Side-chain requirements for an antibody Fv directed against Sphingomonas PhoU

A helical surface that mixes carboxylates, arginines and small nonpolar patches poses a chemical problem: a binder must replace the water around the charged groups with suitable partners while fitting closely against the rest. This problem was examined for the phosphate transport system regulatory protein PhoU from Sphingomonas, whose sequence here may represent a single domain. All structures and binding effects were predicted by computation, and none was measured in the laboratory.

Target sequence: MTDDPLLLRLGQELDYARRMLDAMGDDLCSDPAVVMRHETALQTVDIAGQMLGHIATVIRSSRREEAVELIGMGDLKARLTRRSLG

Starting Fv: VH: QVQLQESGPGLVKPSETLSLTCTVSGYSIINLRYLGWIRQPPGKGLEWIGSISVFGSAYYNPSLKTRVTISVDTSKNQFSLKLSSVTAADTAVYYCARLSVSANLPTRVASYAFDIWGQGTMVTVSS VL: QSALTQPPSASGSPGQSVTISCTGTSSDVGDLDYISWYQQHPGKAPKLMIYEVSERPSGVPDRFSGSKSGNTASLTVSGLQAEDEADYYCSSVANPDIRVFGGGTKLTVL

Backbone model:
Amino acid sequence: MTDDPLLLRLGQELDYARRMLDAMGDDLCSDPAVVMRHETALQTVDIAGQMLGHIATVIRSSRREEAVELIGMGDLKARLTRRSLG
Amino acid sequence: QVQLQESGPGLVKPSETLSLTCTVSGYSIINLRYLGWIRQPPGKGLEWIGSISVFGSAYYNPSLKTRVTISVDTSKNQFSLKLSSVTAADTAVYYCARLSVSANLPTRVASYAFDIWGQGTMVTVSS
Amino acid sequence: QSALTQPPSASGSPGQSVTISCTGTSSDVGDLDYISWYQQHPGKAPKLMIYEVSERPSGVPDRFSGSKSGNTASLTVSGLQAEDEADYYCSSVANPDIRVFGGGTKLTVL
């Protein structure tokens, strides 16, 4: 992991936000009416949570380029390996 | 009462594809959200194979990633495992399990543990 | 190489306490908040005993407890009983998508 305390704390907060989204998704998915009406929104919660978790892992890593290569989310990996922000 | 049950051929020939199904009863697979496959070679420890969100994202053990596919069929209340190009090293008991993401909003955090397991099914890879 | 390391065996007499360790690198177990423990009797599926370091699911006796210090998580079984004889596995995450299991510890009740 990196030795930068601010980056470690930022990664922890991102992971905490992911955990909150996963807990919210679990609660909402326990209601069949919510699932039936809001499947796309629940998929978005899942995807956003996973993105936050991966970003948190990359930020805390001492070898960030290697951490990016281990990301299973293809679109996120591709965006993080681009040479420009555009 | 939620139950998970693995099914599939107990014998698979080398180089072929191992194919297993996990059937969920007593609850909708959508309400479980996250499901995983874990295997255990005879006399050895547990090895995580992969997990899937029922909303579509799958994640795999890097050592198996090129050979493994996990998928979900919500209309049949099932998820499945395919492991290609098997060898004797793939002989194991295969378990499906629910990955819990416990819900106590907004002040509580999720758990991330396998809290419901199937009985397991033995798969032997042999000529 | 980011394995979780457990002792291969542990033992105790009835009524004693036994502690099983689970040690990893800081990248795999440095944040031990996700550590979980599973009990497995011969021929049976694993059963979740502890999650999030120290939380017990409903139905798990309070003589099973978990803790962490540094890169090491611990499962303690107090008031040891014959039925506690089993294999015990720790598990954690390598990143949000990747799960890992320790090698397992065979607990013998003498």

Binder residues are marked HC (heavy chain) or LC (light chain) and numbered sequentially along each chain; unmarked residues belong to the target. Each variant was made from, and compared with, the best design at that point, termed the parent.

(1) Together, HC Ile30Leu, HC Val101Thr and LC Asp97Glu probably left the Fv binding more tightly. HC Leu30 rested against Val35, as the isoleucine had. HC Thr101, in CDR-H3, replaced nonpolar contact with Asp26 by a hydrogen bond and packed against Asp22. LC Glu97, in CDR-L3, kept its interactions with His54 and, being one methylene longer, also hydrogen-bonded to the loop backbone at Gly72 and Met73. The new polar bonds plausibly helped, although no mutation was isolated. All three were carried into the new parent.

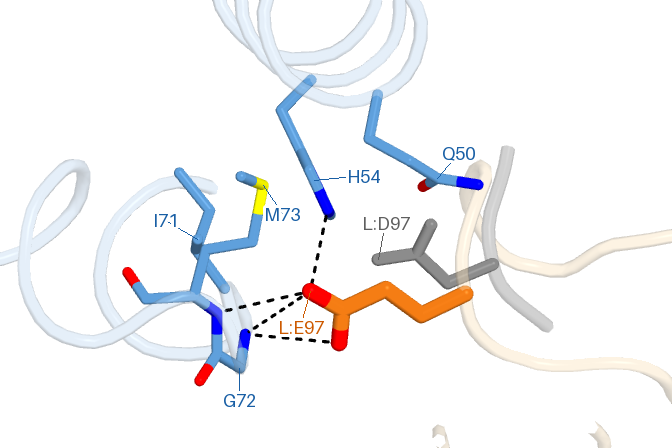
LC Asp97Glu near target His54, Gly72 and Met73, with the old side chain gray, the new one orange and target residues blue. Dashes in these pictures mark polar contacts in a single prediction; a bond that most other predictions lack is treated as absent in the text.

(2) With HC Ser53Trp, HC Ser102Arg and LC Tyr34Trp, predicted binding was severely compromised. No reliable pose emerged. In the parent, HC Ser53 in CDR-H2 hydrogen-bonded to Asp46, HC Ser102 grazed Asp26, and LC Tyr34 in CDR-L1 hydrogen-bonded to Asp15 and Arg18. Larger side chains may have crowded these polar sites, but their effects could not be separated.

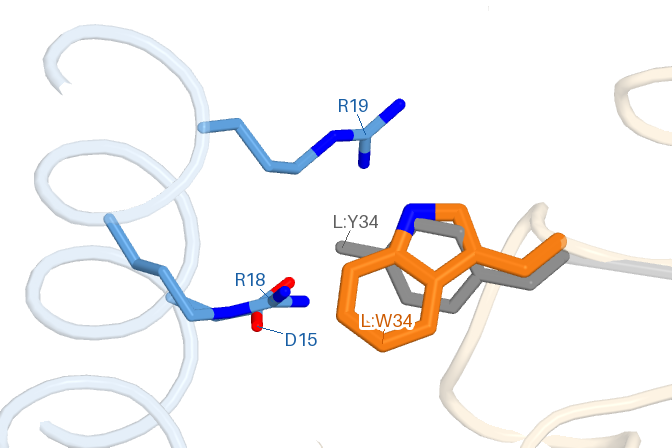
LC Tyr34Trp near target Asp15, Arg18 and Arg19, with the variant laid onto the parent's pose.

(3) The combination of HC Arg33Ser, HC Phe55Arg and HC Tyr112Arg was modelled as a major downgrade to binding. The Fv could not be placed with confidence. HC Arg33, in CDR-H1, had formed salt bridges with Asp22 and Asp46, HC Phe55 had covered Cys29, Val35 and Leu42, and HC Tyr112 had hydrogen-bonded to Arg18 and Asp22. Losing the bridges, putting charge on a nonpolar patch, or bringing a cation near Arg18 could each have been costly.

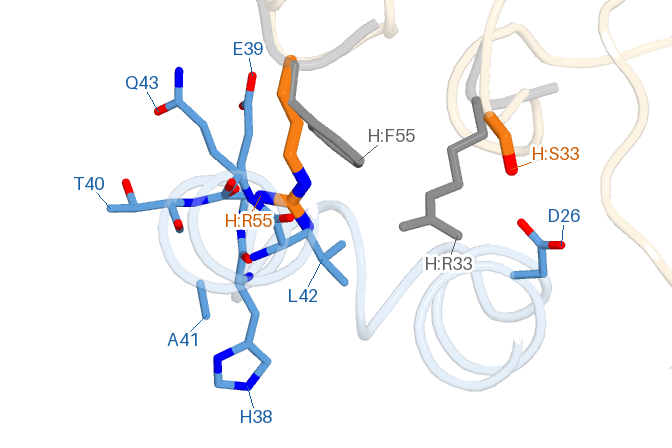
HC Phe55Arg and HC Arg33Ser near target Asp26, Glu39, Leu42 and Gln43, with the variant laid onto the parent's pose.

(4) The computed verdict on HC Arg33His was greatly reduced binding. The arginine had bridged two aspartates, hydrogen-bonded to the Asp22 backbone and lain along Gly25, Asp26 and Cys29, whereas histidine gave no dependable pose. Shorter and mostly uncharged at neutral pH, it presumably could not satisfy this acidic cluster.

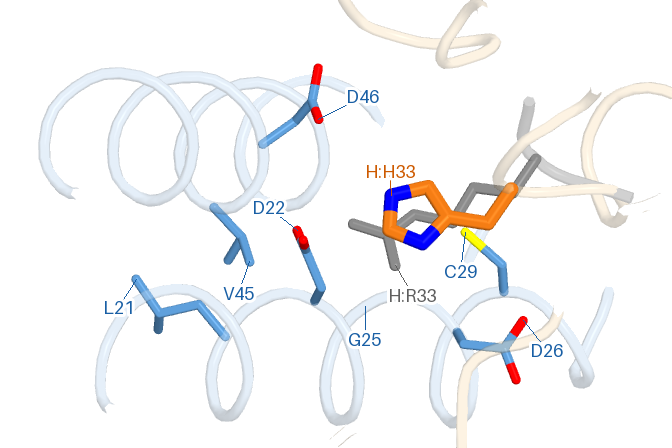
HC Arg33His near target Asp22, Asp26 and Asp46.

(5) With HC Arg33Ser, HC Phe55Asn and HC Ala110Val, predicted binding worsened sharply. The pose was again unresolved. The mutations removed the arginine's charge and the aromatic ring over Val35 and Leu42, and enlarged an alanine that sat against Asp22. Given variant 4, losing the arginine might have sufficed, so little could be concluded about the other two.

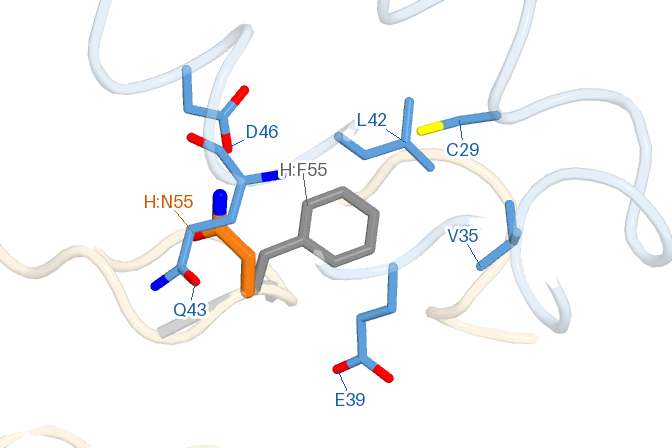
HC Phe55Asn near target Cys29, Val35 and Leu42, with the variant laid onto the parent's pose.

(6) HC Val109Pro was judged roughly neutral for predicted binding. The valine, in CDR-H3, had touched Tyr16 and Arg19, while proline made no persistent contact. The HC Arg33 bridge to Asp22 and the HC Tyr112 bond to Arg18 also disappeared, and LC Asn95 gained a hydrogen bond to the Leu70 backbone. The contacts did not fully explain this tolerance, although the valine's packing appeared dispensable. The parent was retained.

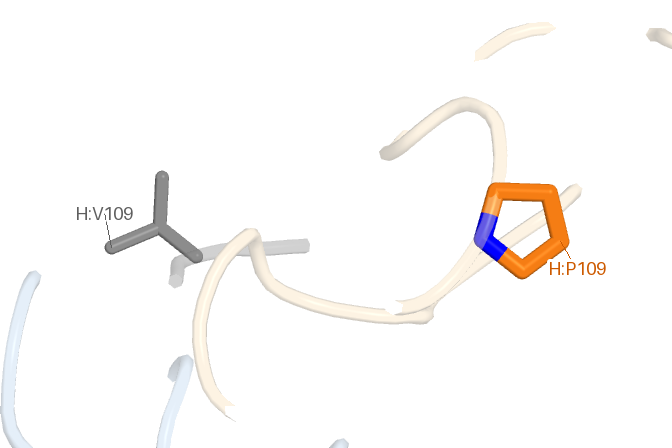
HC Val109Pro, with the parent laid onto the new pose and no target residue close enough to be drawn.

(7) HC Thr101Arg probably left the Fv binding less tightly. Arginine still packed against Asp22, but lost the threonine's hydrogen bond to Asp26 and formed no salt bridge. A short hydroxyl-bearing side chain seemed to fit here better than a long cation, despite the acidic surroundings.

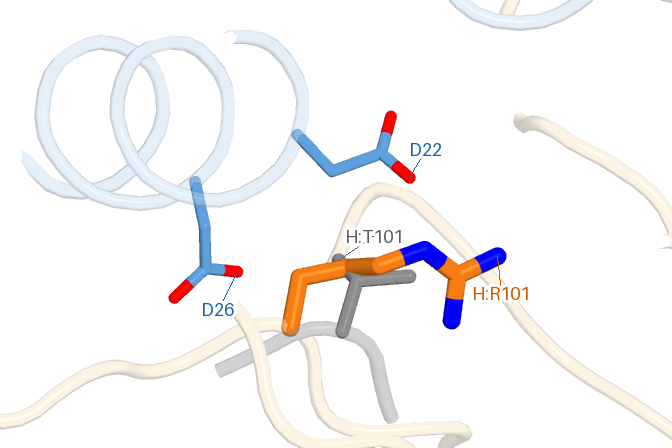
HC Thr101Arg near target Asp22 and Asp26.

(8) When LC Tyr34Trp, LC Glu52Ser and LC Pro96Leu were introduced, modelled binding was compromised. No trustworthy pose was obtained. Besides the polar bonds of LC Tyr34, the mutations affected a marginal contact of LC Glu52 with Arg19 and the fit of LC Pro96 against Gly53 and His54. The tryptophan was shared with variant 2, which made it suspect, but it was never tested alone.

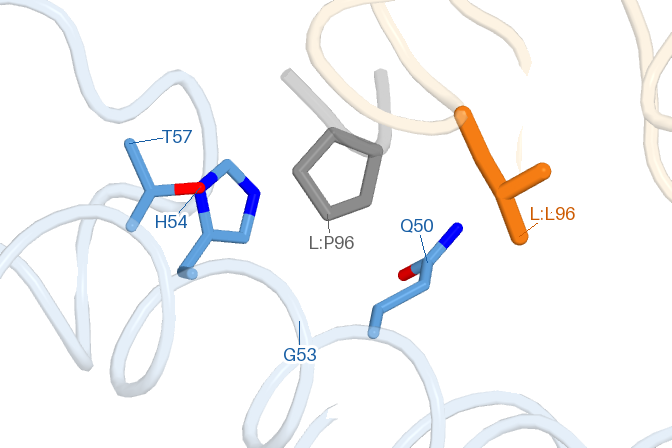
LC Pro96Leu near target Gly53, His54 and Thr57.

(9) HC Arg33Lys amounted to a downgrade in predicted binding. Lysine kept the Asp22 salt bridge and the Gly25 contact, but lost the Asp46 bridge, the backbone hydrogen bond and the packing on Asp26 and Cys29. HC Phe55 also lost its bond to Gln43. The penalty was milder than with histidine, suggesting that charge did part of the work, while arginine's broad guanidinium group engaged more partners at once.

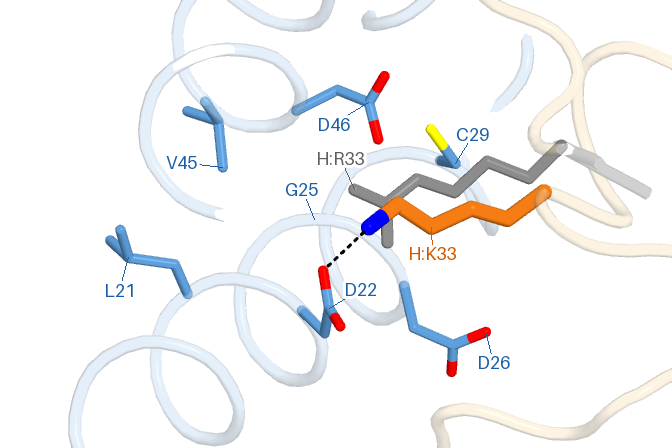
HC Arg33Lys near target Asp22, Gly25 and Asp46.

(10) For LC Glu97Arg, the computed verdict was much reduced binding. No credible pose remained. The glutamate had hydrogen-bonded to His54 and the backbone of Gly72 and Met73. A carboxylate can accept bonds from backbone amides, so a bulkier, positively charged donor was probably mismatched to this site.

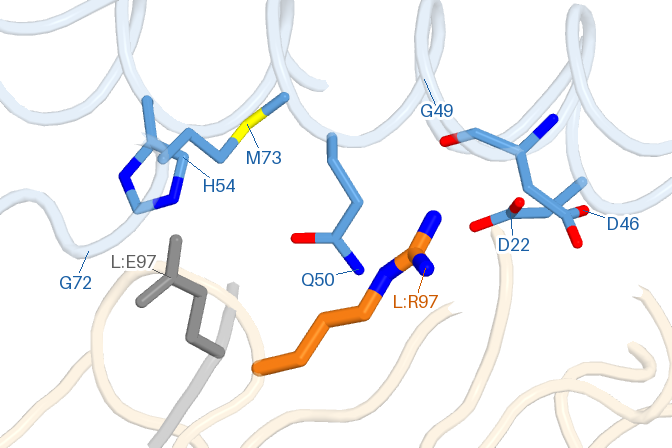
LC Glu97Arg near target His54, Gly72 and Met73, with the variant laid onto the parent's pose.

(11) With HC Ala103Val, predicted binding improved greatly. Alanine had only brushed Ala23, whereas valine packed against both Ala23 and Arg19, its two additional methyl groups apparently filling spare space beside the helix. CDR-H3 contacts were also redistributed: HC Arg108 met Tyr16 and formed a backbone hydrogen bond to Arg19, while HC Val109 released both residues. The Leu70 bond gained and the Arg18 bond lost in variant 6 recurred. This variant became the parent.

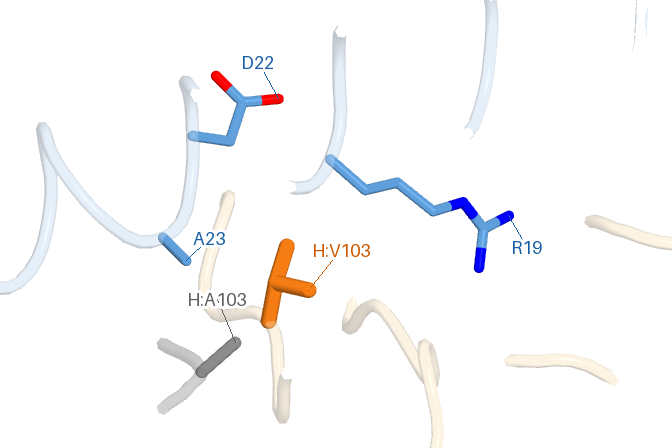
HC Ala103Val near target Arg19, Asp22 and Ala23.

(12) HC Arg33His, made in the new parent, was judged highly detrimental to predicted binding. The arginine now bridged Asp26 as well as Asp22 and Asp46, and histidine once more yielded no reliable pose. The added CDR-H3 packing evidently could not compensate.

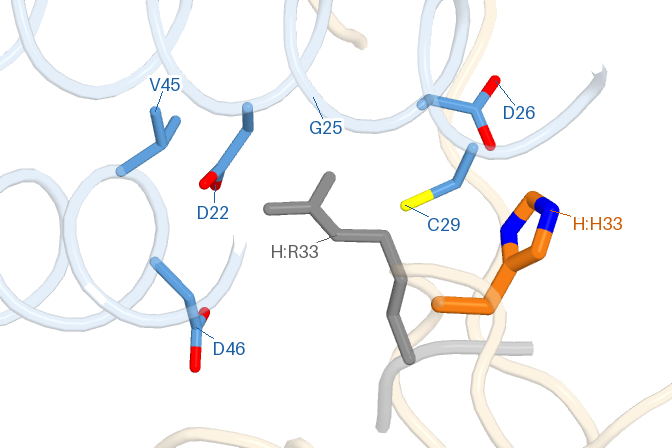
HC Arg33His near target Asp22, Gly25, Asp26 and Asp46.

(13) HC Tyr34Phe probably left the Fv binding far less tightly. Tyrosine had packed against Asp46, while phenylalanine lay against Asp22 in a shifted pose. HC Val103 lost contact with Arg19, HC Leu105 left Ala23, and HC Ser102 lost its backbone bond to Asp26, though new contacts formed elsewhere. The hydroxyl may have suited the acidic surroundings, but it made no hydrogen bond to the target in this parent, so the contacts offered only a partial explanation.

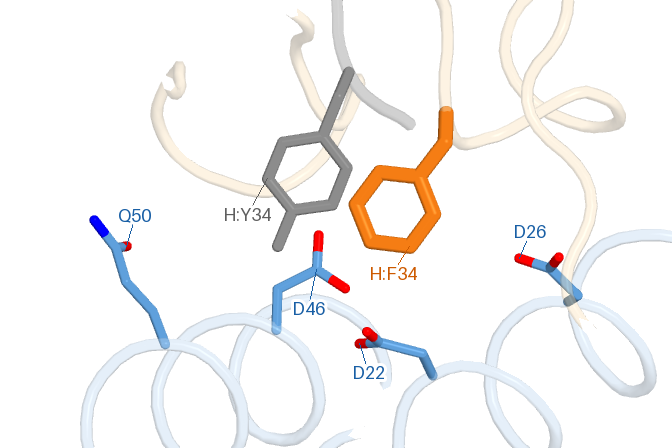
HC Tyr34Phe near target Asp22, Asp26 and Asp46.

(14) When HC Thr101Val restored the starting residue, modelled binding was heavily compromised. Valine still touched Asp22, but Asp26 lost its hydrogen bonds to HC Thr101 and the HC Ser102 backbone, along with its salt bridge to HC Arg33. Because valine and threonine are similar in shape, the comparison pointed to the hydroxyl as an organizer of this network.

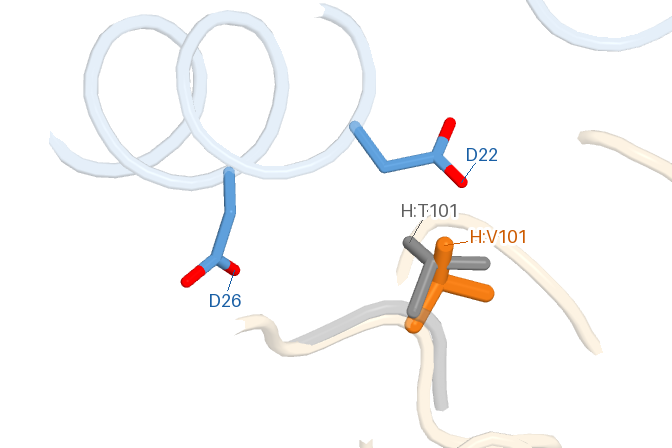
HC Thr101Val near target Asp22 and Asp26.

(15) Together, HC Thr101Val, HC Ser102Pro and LC Pro96Ile were a large downgrade to predicted binding. The pose shifted, and Asp26 again lost all three polar links. HC Pro102, lacking an amide hydrogen, could not donate a backbone bond, and LC Ile96 kept contact with Arg18 and Gly53 but lost His54. Since HC Thr101Val was damaging alone, the other contributions remained uncertain.

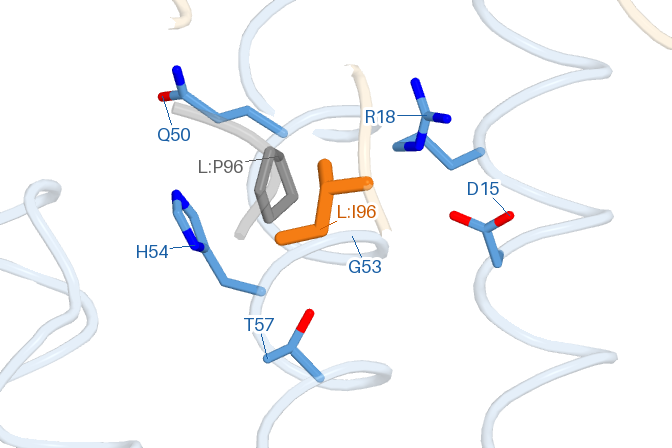
LC Pro96Ile near target Arg18, Gly53 and His54.

The best design overall was variant 11, carrying HC Ile30Leu, HC Val101Thr, HC Ala103Val and LC Asp97Glu. Its predicted binding was far better than that of the starting Fv, and its interface was modelled with moderate confidence.

Final Fv: VH: QVQLQESGPGLVKPSETLSLTCTVSGYSILNLRYLGWIRQPPGKGLEWIGSISVFGSAYYNPSLKTRVTISVDTSKNQFSLKLSSVTAADTAVYYCARLSTSVNLPTRVASYAFDIWGQGTMVTVSS VL: QSALTQPPSASGSPGQSVTISCTGTSSDVGDLDYISWYQQHPGKAPKLMIYEVSERPSGVPDRFSGSKSGNTASLTVSGLQAEDEADYYCSSVANPEIRVFGGGTKLTVL

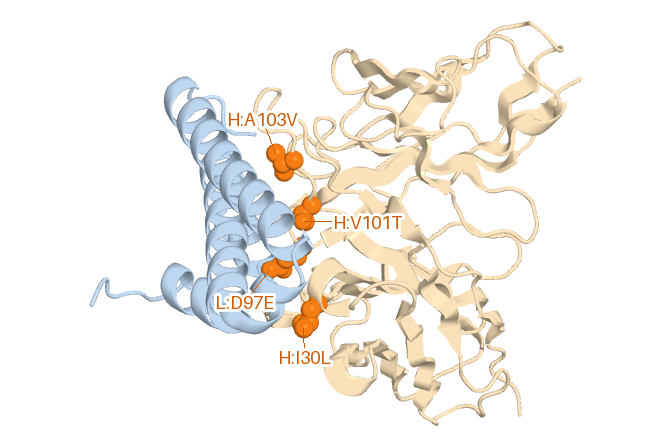
The final complex, with the target pale blue, the binder pale orange and side chains that differ from the start as orange spheres.

The predictions favored a binder organized around the target's Asp22, Asp26 and Asp46, with arginine at HC 33 to span them, threonine at HC 101 to hydrogen-bond to Asp26, and tyrosine at HC 34 beside Asp46. They also favored valine at HC 103 against Arg19 and Ala23, and a carboxylate at LC 97 facing His54 and the Gly72–Met73 backbone. HC Phe55 on the nonpolar patch, the hydroxyl groups of HC Ser53, HC Tyr112 and LC Tyr34, and the compact LC Pro96 completed the modelled interface, but were changed only in combination. HC 109 tolerated proline. The predictions argued against replacing HC Arg33, even with lysine, removing the hydroxyl at HC 34 or HC 101, and introducing arginine at HC 101 or LC 97.